# A nanobody against a ROK family protein

We begin with a nanobody of 118 residues, resting all three of its CDR loops on a mostly helical patch of a ROK family protein from Eubacteriales. The structures and outcomes we discuss are all model predictions, and none comes from an experiment.

The target: MEIPVYFENDANAAMLAEKKQKYPNAIYLSLNHTLGGAFCIDGKLFRGQNQKAGEFGHMILVPGGRKCYCGKSGCADAYCAASVLTQDNRQSLDVFMEKIESGDEKNLQTWNEYLDHLAVLISNLRMAYDMDIILGGDVGGVLSDYMIPLGEKVMAYNGFEHDVSYLKNCTYKKEASAVGAAKYFFTKHMVEL

The starting nanobody: QVQLVESGGGLVRPGGSLRLSCAASGSGFFTILMGWYRQAPGKQRELVARIRYSGITKYADSVKGRFTISRDNAKNAVYLQMNSLKPEDTAVYYCNALVFRGLPRVYWGQGTQVTVSS

The two are predicted to dock like this:
């Protein structure tokens, strides 16, 4: 019997199935080393015709922009993945956050630009799908105090809605504290719900 | 523009208490993070305590259990209650705040002297 060849996608589907009742119509963004995504409609994971639904990280966000590891330029991944902040693991996210919180001007500018690109991505997905948008992963774990300025940026791009009640932050720390040794697996392979 | 003004410093005997206050001038801004740092003569500025808008706090190990940070979001103010003061707490204490209003910036106060001496 063949072992499943869609191991990472199957892990996402299994974990989302446990949480689909809470957010039955949502787009899940995993803000980890790479940008991942999932797409849930009426409590069911939407996979698409070729199992490629939720590849939001490779949507072109900035035509002619930063090079992506996939070979294209301007992918959302090149702007909104945690690796933008950690400089491909040259520093931890915690160190990055300490630098911005101590007032380092260059890192504050990097964080502001990250949030602006993330706001563009969120606005685009909201306009396209009219769904709740759930932020998770490593960056989701540090976004709780920044949701107000992020929300203001999103509303600047979305003139049709007067709030961001559809924008949720689902931190992996809640899941990690319940499942200690498995938290890195969840962060890497799941939108934390 | 946002300005931070500290008060409440002074001279106190070991074991005594002081309460530092810092108010941000102006309105129409959102402070993500407010905190207290200190700098003793010949030493680098170090974090003492910080508090997020949500109320989540962080303390330096050297002050845990003795110092309490709090904030009043309506007044844009942050406070540091310092109990059981020791001579090694002698320093200039600086307030700071991380503000998002368009571009993010950290603002610093001018500092207030705390001296713990017999």
């Amino acid at each position: 019997m063949e072992i499943p060849v869609y191991f990472e996608n199957d892990a996402n589907a299994a974990m989302l199935a446990e949480k689909k009742q809470k957010y039955p119509n949502a787009i899940y963004l995993s803000l980890n080393h790479t940008l991942g995504g999932a797409f849930c409609i009426d409590g069911k994971l939407f996979r698409g015709q070729n199992q490629k639904a939720g590849e939001f990280g490779h949507m072109i966000l900035v035509p002619g922009g930063r090079k992506c590891y996939c070979g294209k330029s301007g992918c959302a991944d090149a702007y909104c993945a945690a690796s933008v902040l950690t400089q491909d693991n040259r520093q931890s996210l915690d160190v990055f956050m300490e630098k911005i919180e101590s007032g380092d001007e260059k890192n504050l500018q990097t964080w502001n630009e990250y949030l602006d690109h993330l706001a563009v991505l969120i606005s685009n997905l909201r306009m396209a799908y009219d769904m709740d948008i759930i932020l998770g992963g490593d960056v989701g774990g540090v976004l709780s105090d920044y949701m107000i300025p992020l929300g203001e940026k999103v509303m600047a791009y979305n003139g049709f809605e007067h709030d961001v009640s559809y924008l949720k932050n689902c931190t992996y720390k809640k899941e990690a504290s319940a499942v200690g040794a498995a938290k890195y697996f969840f962060t890497k392979h799941m939108v934390e719900l | 523009q946002v300005q931070l003004v500290e008060s409440g410093g002074g001279l106190v005997r070991p074991g005594g208490s002081l309460r530092l206050s810092c108010a941000a001038s102006g309105s129409g801004f959102f402070t993500i993070l407010m905190g207290w740092y200190r700098q003793a003569p010949g030493k680098q500025r170090e974090l003492v305590a910080r508090i997020r808008y949500s109320g989540i706090t962080k303390y330096a190990d050297s002050v845990k259990g003795r110092f309490t940070i709090s904030r009043d979001n309506a007044k844009n103010a942050v406070y540091l209650q310092m109990n059981s003061l020791k001579p090694e707490d002698t320093a200039v204490y600086y307030c700071n705040a991380l503000v998002f209003r368009g571009l993010p910036r950290v603002y610093w106060g001018q500092g207030t002297q705390v001296t713990v001496s017999s």

Numbering runs sequentially along each chain, with no antibody scheme. In CDR1, F30 lies on the target's I148 and P149, I32 on D145, Y146 and P149, and L33 on E101. CDR2 supplies the polar contacts: R50 forms a salt bridge to the target's E101, R52 pairs with both E101 and D145, and S54 hydrogen-bonds to D145.

In CDR3, L98 meets the target's E101 and Y146, while F100 sits among W111, L115, Y146 and P149. Further along, P104 rests on the target's L108 and N112, and V106 on G103.

Each design mutates the nanobody and is compared with the baseline, meaning the best design so far.

## CDR1 and CDR3 on the target's helices

We start with F30→L, where the phenylalanine covers the target's I148 and P149. The design scores level with the baseline, and we keep F30. Leucine holds on to I148 but lets go of P149, which suggests that a smaller nonpolar side chain is enough here.

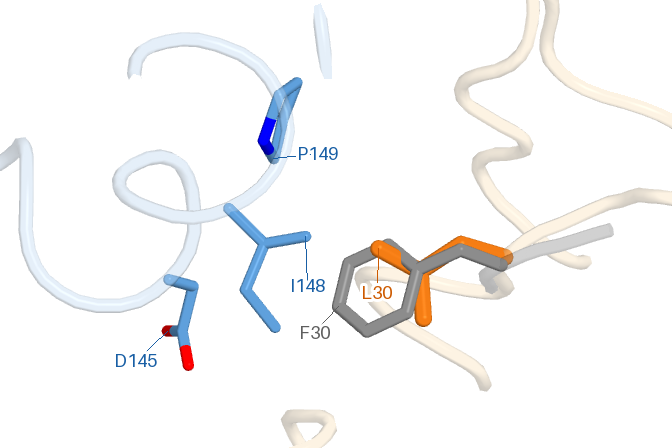
F30→L beside the target's D145, I148 and P149, with the old side chain in gray, the new one in orange and target residues in blue. Only one of the repeated predictions is pictured each time, with dashes for its possible hydrogen bonds; a bond that most other predictions lack is treated as absent in the text.

Next comes G102→I in CDR3, at a glycine that only grazes the target's N112. Predicted binding is essentially unchanged, so the glycine stays. The new residue hydrogen-bonds to N112 through the backbone, and its added nonpolar bulk apparently finds little to do.

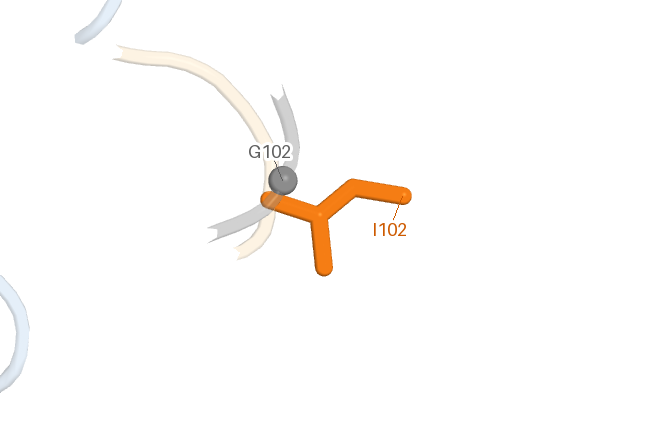
G102→I, with no target residue near enough to be drawn.

Now take F100→E, which replaces the ring lying among the target's W111, L115, Y146 and P149. This design scores far below the baseline and is dropped. The model cannot place it with confidence, so we have no new contacts to read. Most likely, a carboxylate is costly to strip of water and press against so nonpolar a surface.

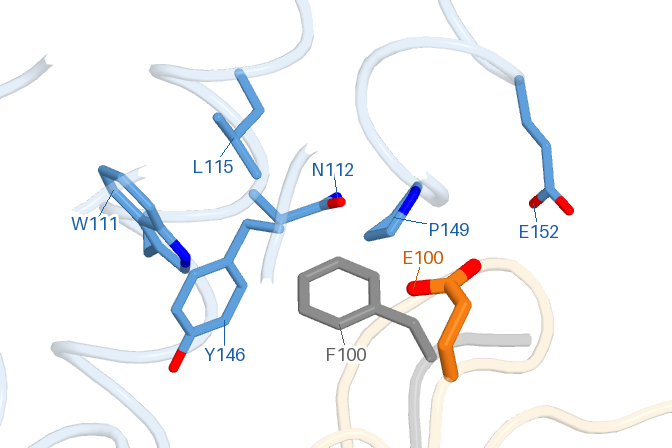
F100→E laid onto the baseline's pose, among the target's W111, N112, L115, Y146, P149 and E152.

R105→G removes a CDR3 arginine that has no stable contact with the target. Predicted binding is stronger, and this becomes our baseline. The glycine itself just brushes the target's L108. Elsewhere, the nanobody's F100 adds a contact with N112, and its R101 forms a salt bridge to the target's E152. Glycine allows backbone angles that other residues disfavor, so it may let the loop settle more comfortably.

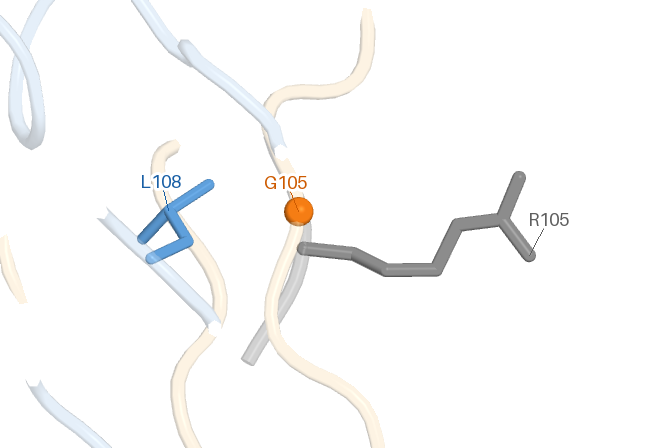
R105→G next to the target's L108.

With G105 in place, we try F100→D. The ring being replaced now touches the target's W111, N112, L115, Y146 and P149. Predicted binding is much weaker, and F100 remains. Again no reliable pose emerges. Aspartate carries the same charge as glutamate on a shorter arm, and presumably clashes with the nonpolar surroundings in the same way.

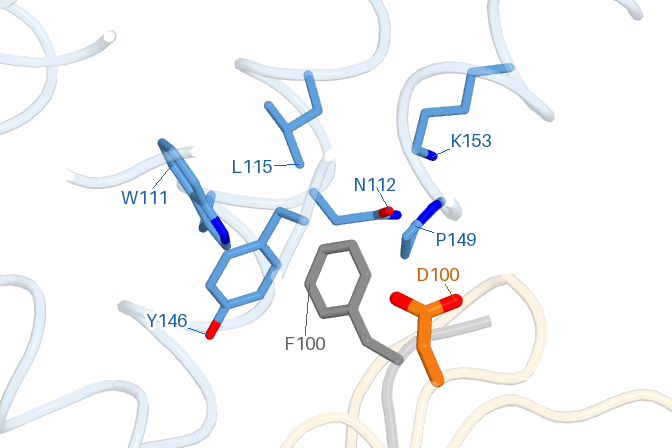
F100→D laid onto the baseline's pose, among the target's W111, N112, L115, Y146, P149 and K153.

## Around the target's Y146 and N112

Back in CDR1, I32→A trims a side chain that in this baseline leans on the target's D145 and Y146. The mutation is expected to enhance affinity, and we carry it forward alongside G105. Alanine touches only Y146. The nanobody's L98 shifts from the target's E101 to Y146, while F100 gives up W111 and N112. Isoleucine may be a little too large for this spot, though the contacts alone do not account for the gain.

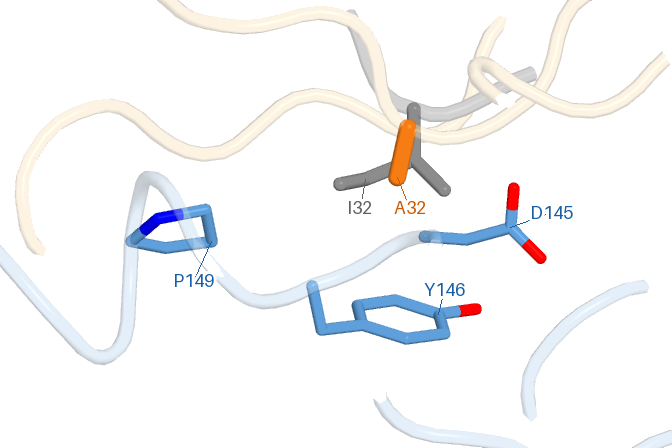
I32→A against the target's D145, Y146 and P149.

What about L103→T, at a CDR3 leucine that hardly reaches the target's N112? It scores about the same as the baseline and is not adopted. Threonine does settle against N112, and the nanobody's G102 gains a backbone hydrogen bond to the target's K153. Notice that added contacts need not improve a prediction.

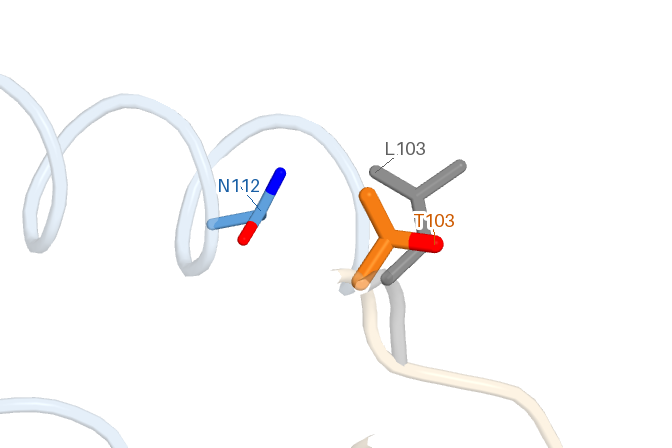
L103→T near the target's N112.

F100→V puts a small, branched hydrocarbon where the ring now contacts the target's L115, Y146 and P149. The design scores below the baseline, so we leave it aside. Valine reaches only Y146. The nanobody's L98 moves off Y146 toward the target's I100 and E101, and P104 loses N112. The nanobody's R101 pairs with the target's E152, without making up the difference. Valine seems chemically suitable but too short to span the patch, which would explain why it costs less than the acids do.

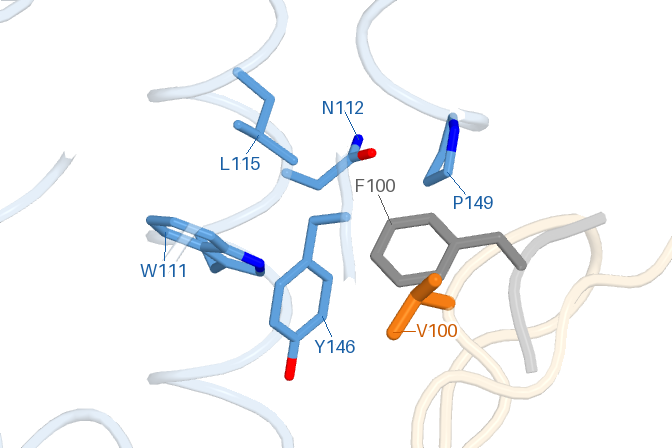
F100→V among the target's W111, N112, L115, Y146 and P149.

## The target's acidic residues, E101 and D145

We turn to L33→M, where the leucine lies against the target's E101. Predicted affinity holds steady, and the baseline keeps its leucine. Methionine makes the same contact. Meanwhile the nanobody's L98 picks up the target's I100, and R52 loses its salt bridge to D145. Either nonpolar side chain appears able to fill this space.

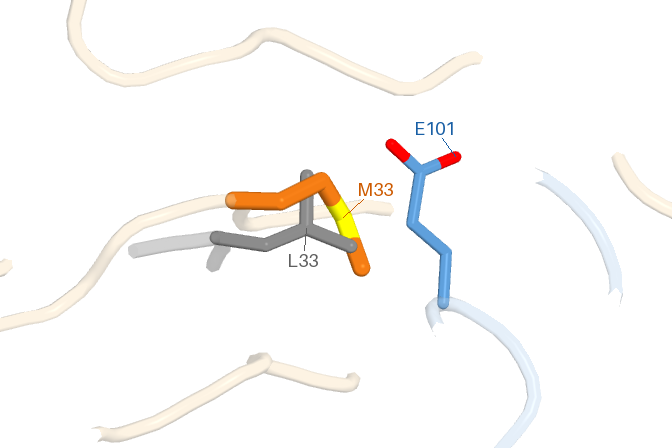
L33→M beside the target's E101.

In CDR2, R52→N replaces the arginine that forms salt bridges to the target's E101 and D145 and also lies against D145. This mutation is expected to reduce affinity, and we retain R52. Asparagine still touches D145 and hydrogen-bonds to it, but both salt bridges are gone. A short, neutral amide is probably a poor substitute for a long, positive side chain between two acids.

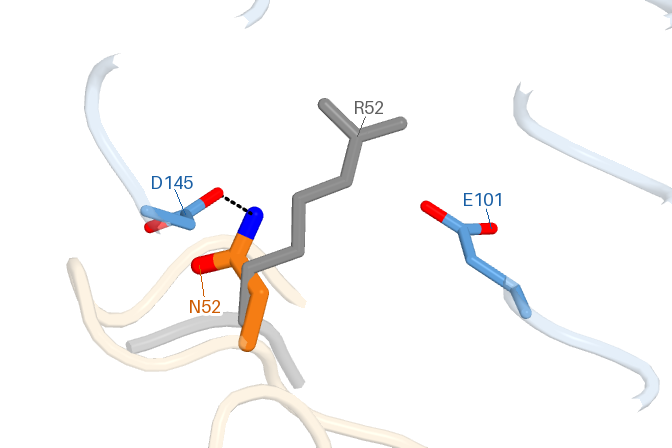
R52→N with the target's E101 and D145.

## Along CDR3 and CDR1

We revisit F100→D, this time in the baseline carrying both A32 and G105, where the ring sits on the target's L115, Y146 and P149. The design falls far below the baseline and is discarded. Here we do have contacts to inspect, and aspartate keeps only P149. That fits the idea that this position needs both size and nonpolar character.

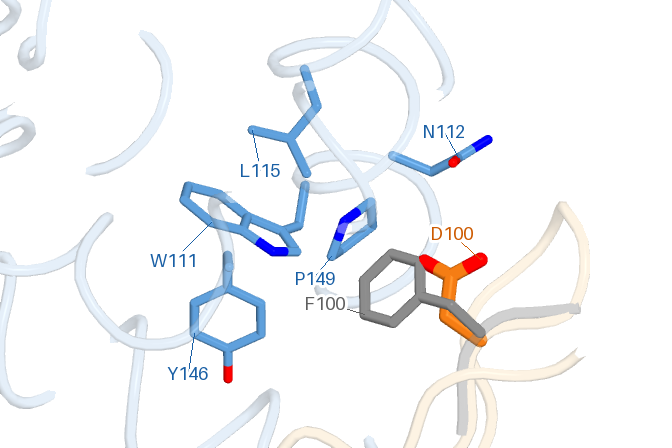
F100→D among the target's W111, N112, L115, Y146 and P149.

P104→R exchanges a proline resting on the target's N112 for a long, flexible side chain. The two designs score alike, so proline stays. Arginine keeps N112 and adds a hydrogen bond to the target's Q109. The nanobody's Y53 gains a contact with D145, and its L98 trades Y146 for the target's I100 and E101. A hydrogen bond at the rim may be worth little, since water can satisfy the same groups.

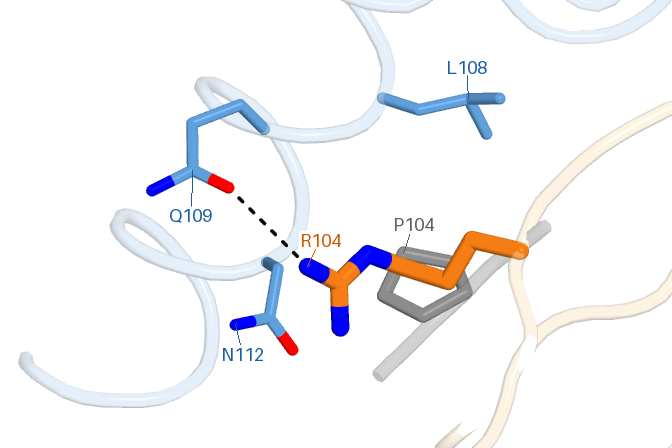
P104→R near the target's L108, Q109 and N112.

With A32→V, we add some bulk back to a residue that touches only the target's Y146. Predicted binding is neither stronger nor weaker, and we stay with alanine. Valine contacts both D145 and Y146, while the nanobody's R52 loses its salt bridge to D145. So touching D145 is unlikely to be what counts against isoleucine. The position may simply prefer something smaller, with valine still fitting.

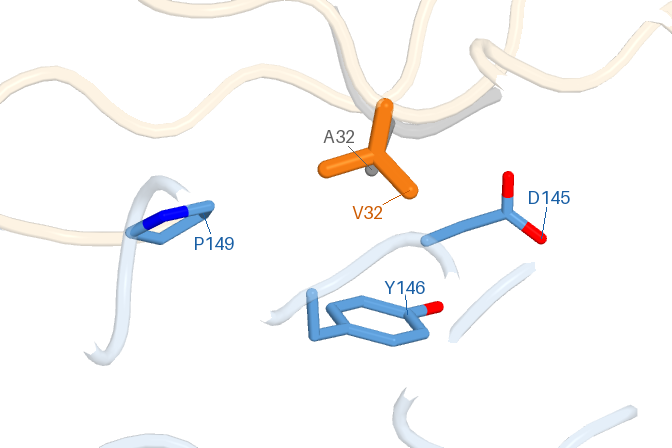
A32→V against the target's D145, Y146 and P149.

F29→I changes a CDR1 phenylalanine that makes no consistent contact with the target. The design scores above the baseline and takes its place. Isoleucine has no steady contact either, so the interface offers no direct explanation. An effect on the shape of CDR1 is possible, but that is a guess.

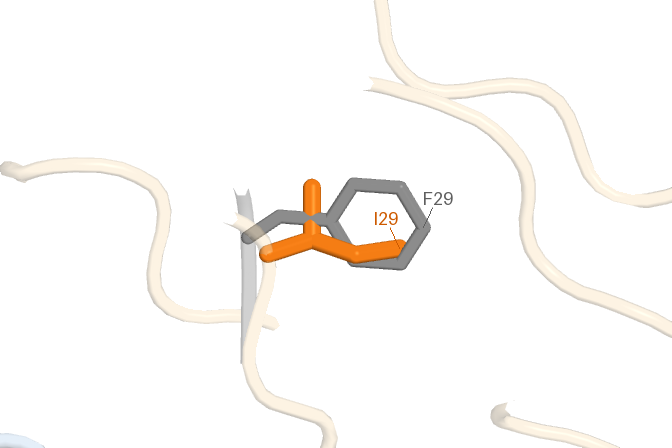
F29→I, with no target residue near enough to be drawn.

V99→I lengthens a CDR3 side chain that likewise has no regular partner on the target. We see no real change in predicted binding, and V99 is kept. Isoleucine also stays clear of the target, so its extra methylene probably has little to act on.

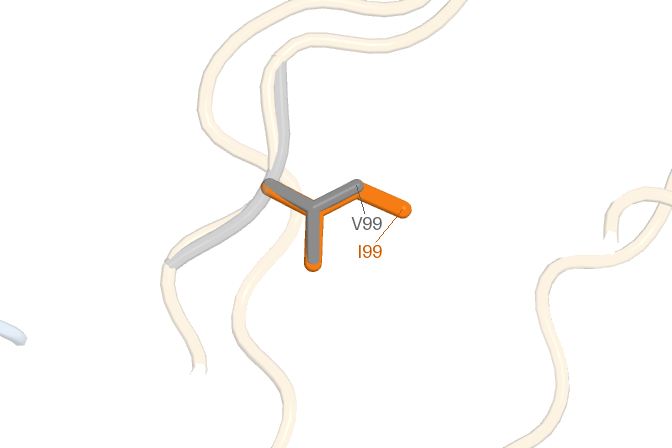
V99→I, with no target residue near enough to be drawn.

## The interface as a whole

The best design overall is F29→I/I32→A/R105→G. It scores far above the starting nanobody, and its interface is predicted with confidence.

Its sequence: QVQLVESGGGLVRPGGSLRLSCAASGSGIFTALMGWYRQAPGKQRELVARIRYSGITKYADSVKGRFTISRDNAKNAVYLQMNSLKPEDTAVYYCNALVFRGLPGVYWGQGTQVTVSS

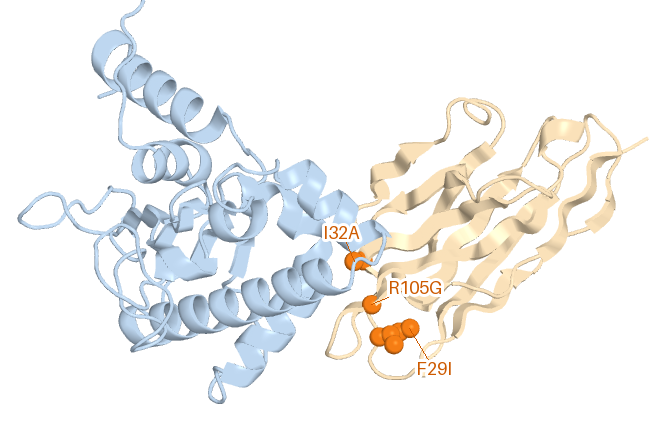
The whole final complex, with the target in pale blue, the nanobody in pale orange and the side chains that differ from the start as orange spheres.

So what does this target want? The predictions favor a large nonpolar side chain at nanobody position 100, where phenylalanine spans the target's L115, Y146 and P149. Around it, the nanobody's L98 and A32 lie on Y146, and F30 covers D145, I148 and P149, although leucine does about as well at 30. Position 32 is best kept small, as alanine or valine.

The predictions also favor positive charge facing the target's acids. The nanobody's R50 and R52 both pair with E101, though only R52 is tested by mutation, and its Y53 and S54 hydrogen-bond to D145. Away from the main contacts, glycine is preferred to arginine at nanobody position 105, and isoleucine to phenylalanine at 29. Positions 33, 99 and 102 to 104 accept the substitutions tried without benefit.

What the predictions argue against is an acid at nanobody position 100 above all, and also shrinking that side chain to valine, trading the charge at 52 for a short amide, or restoring isoleucine at 32.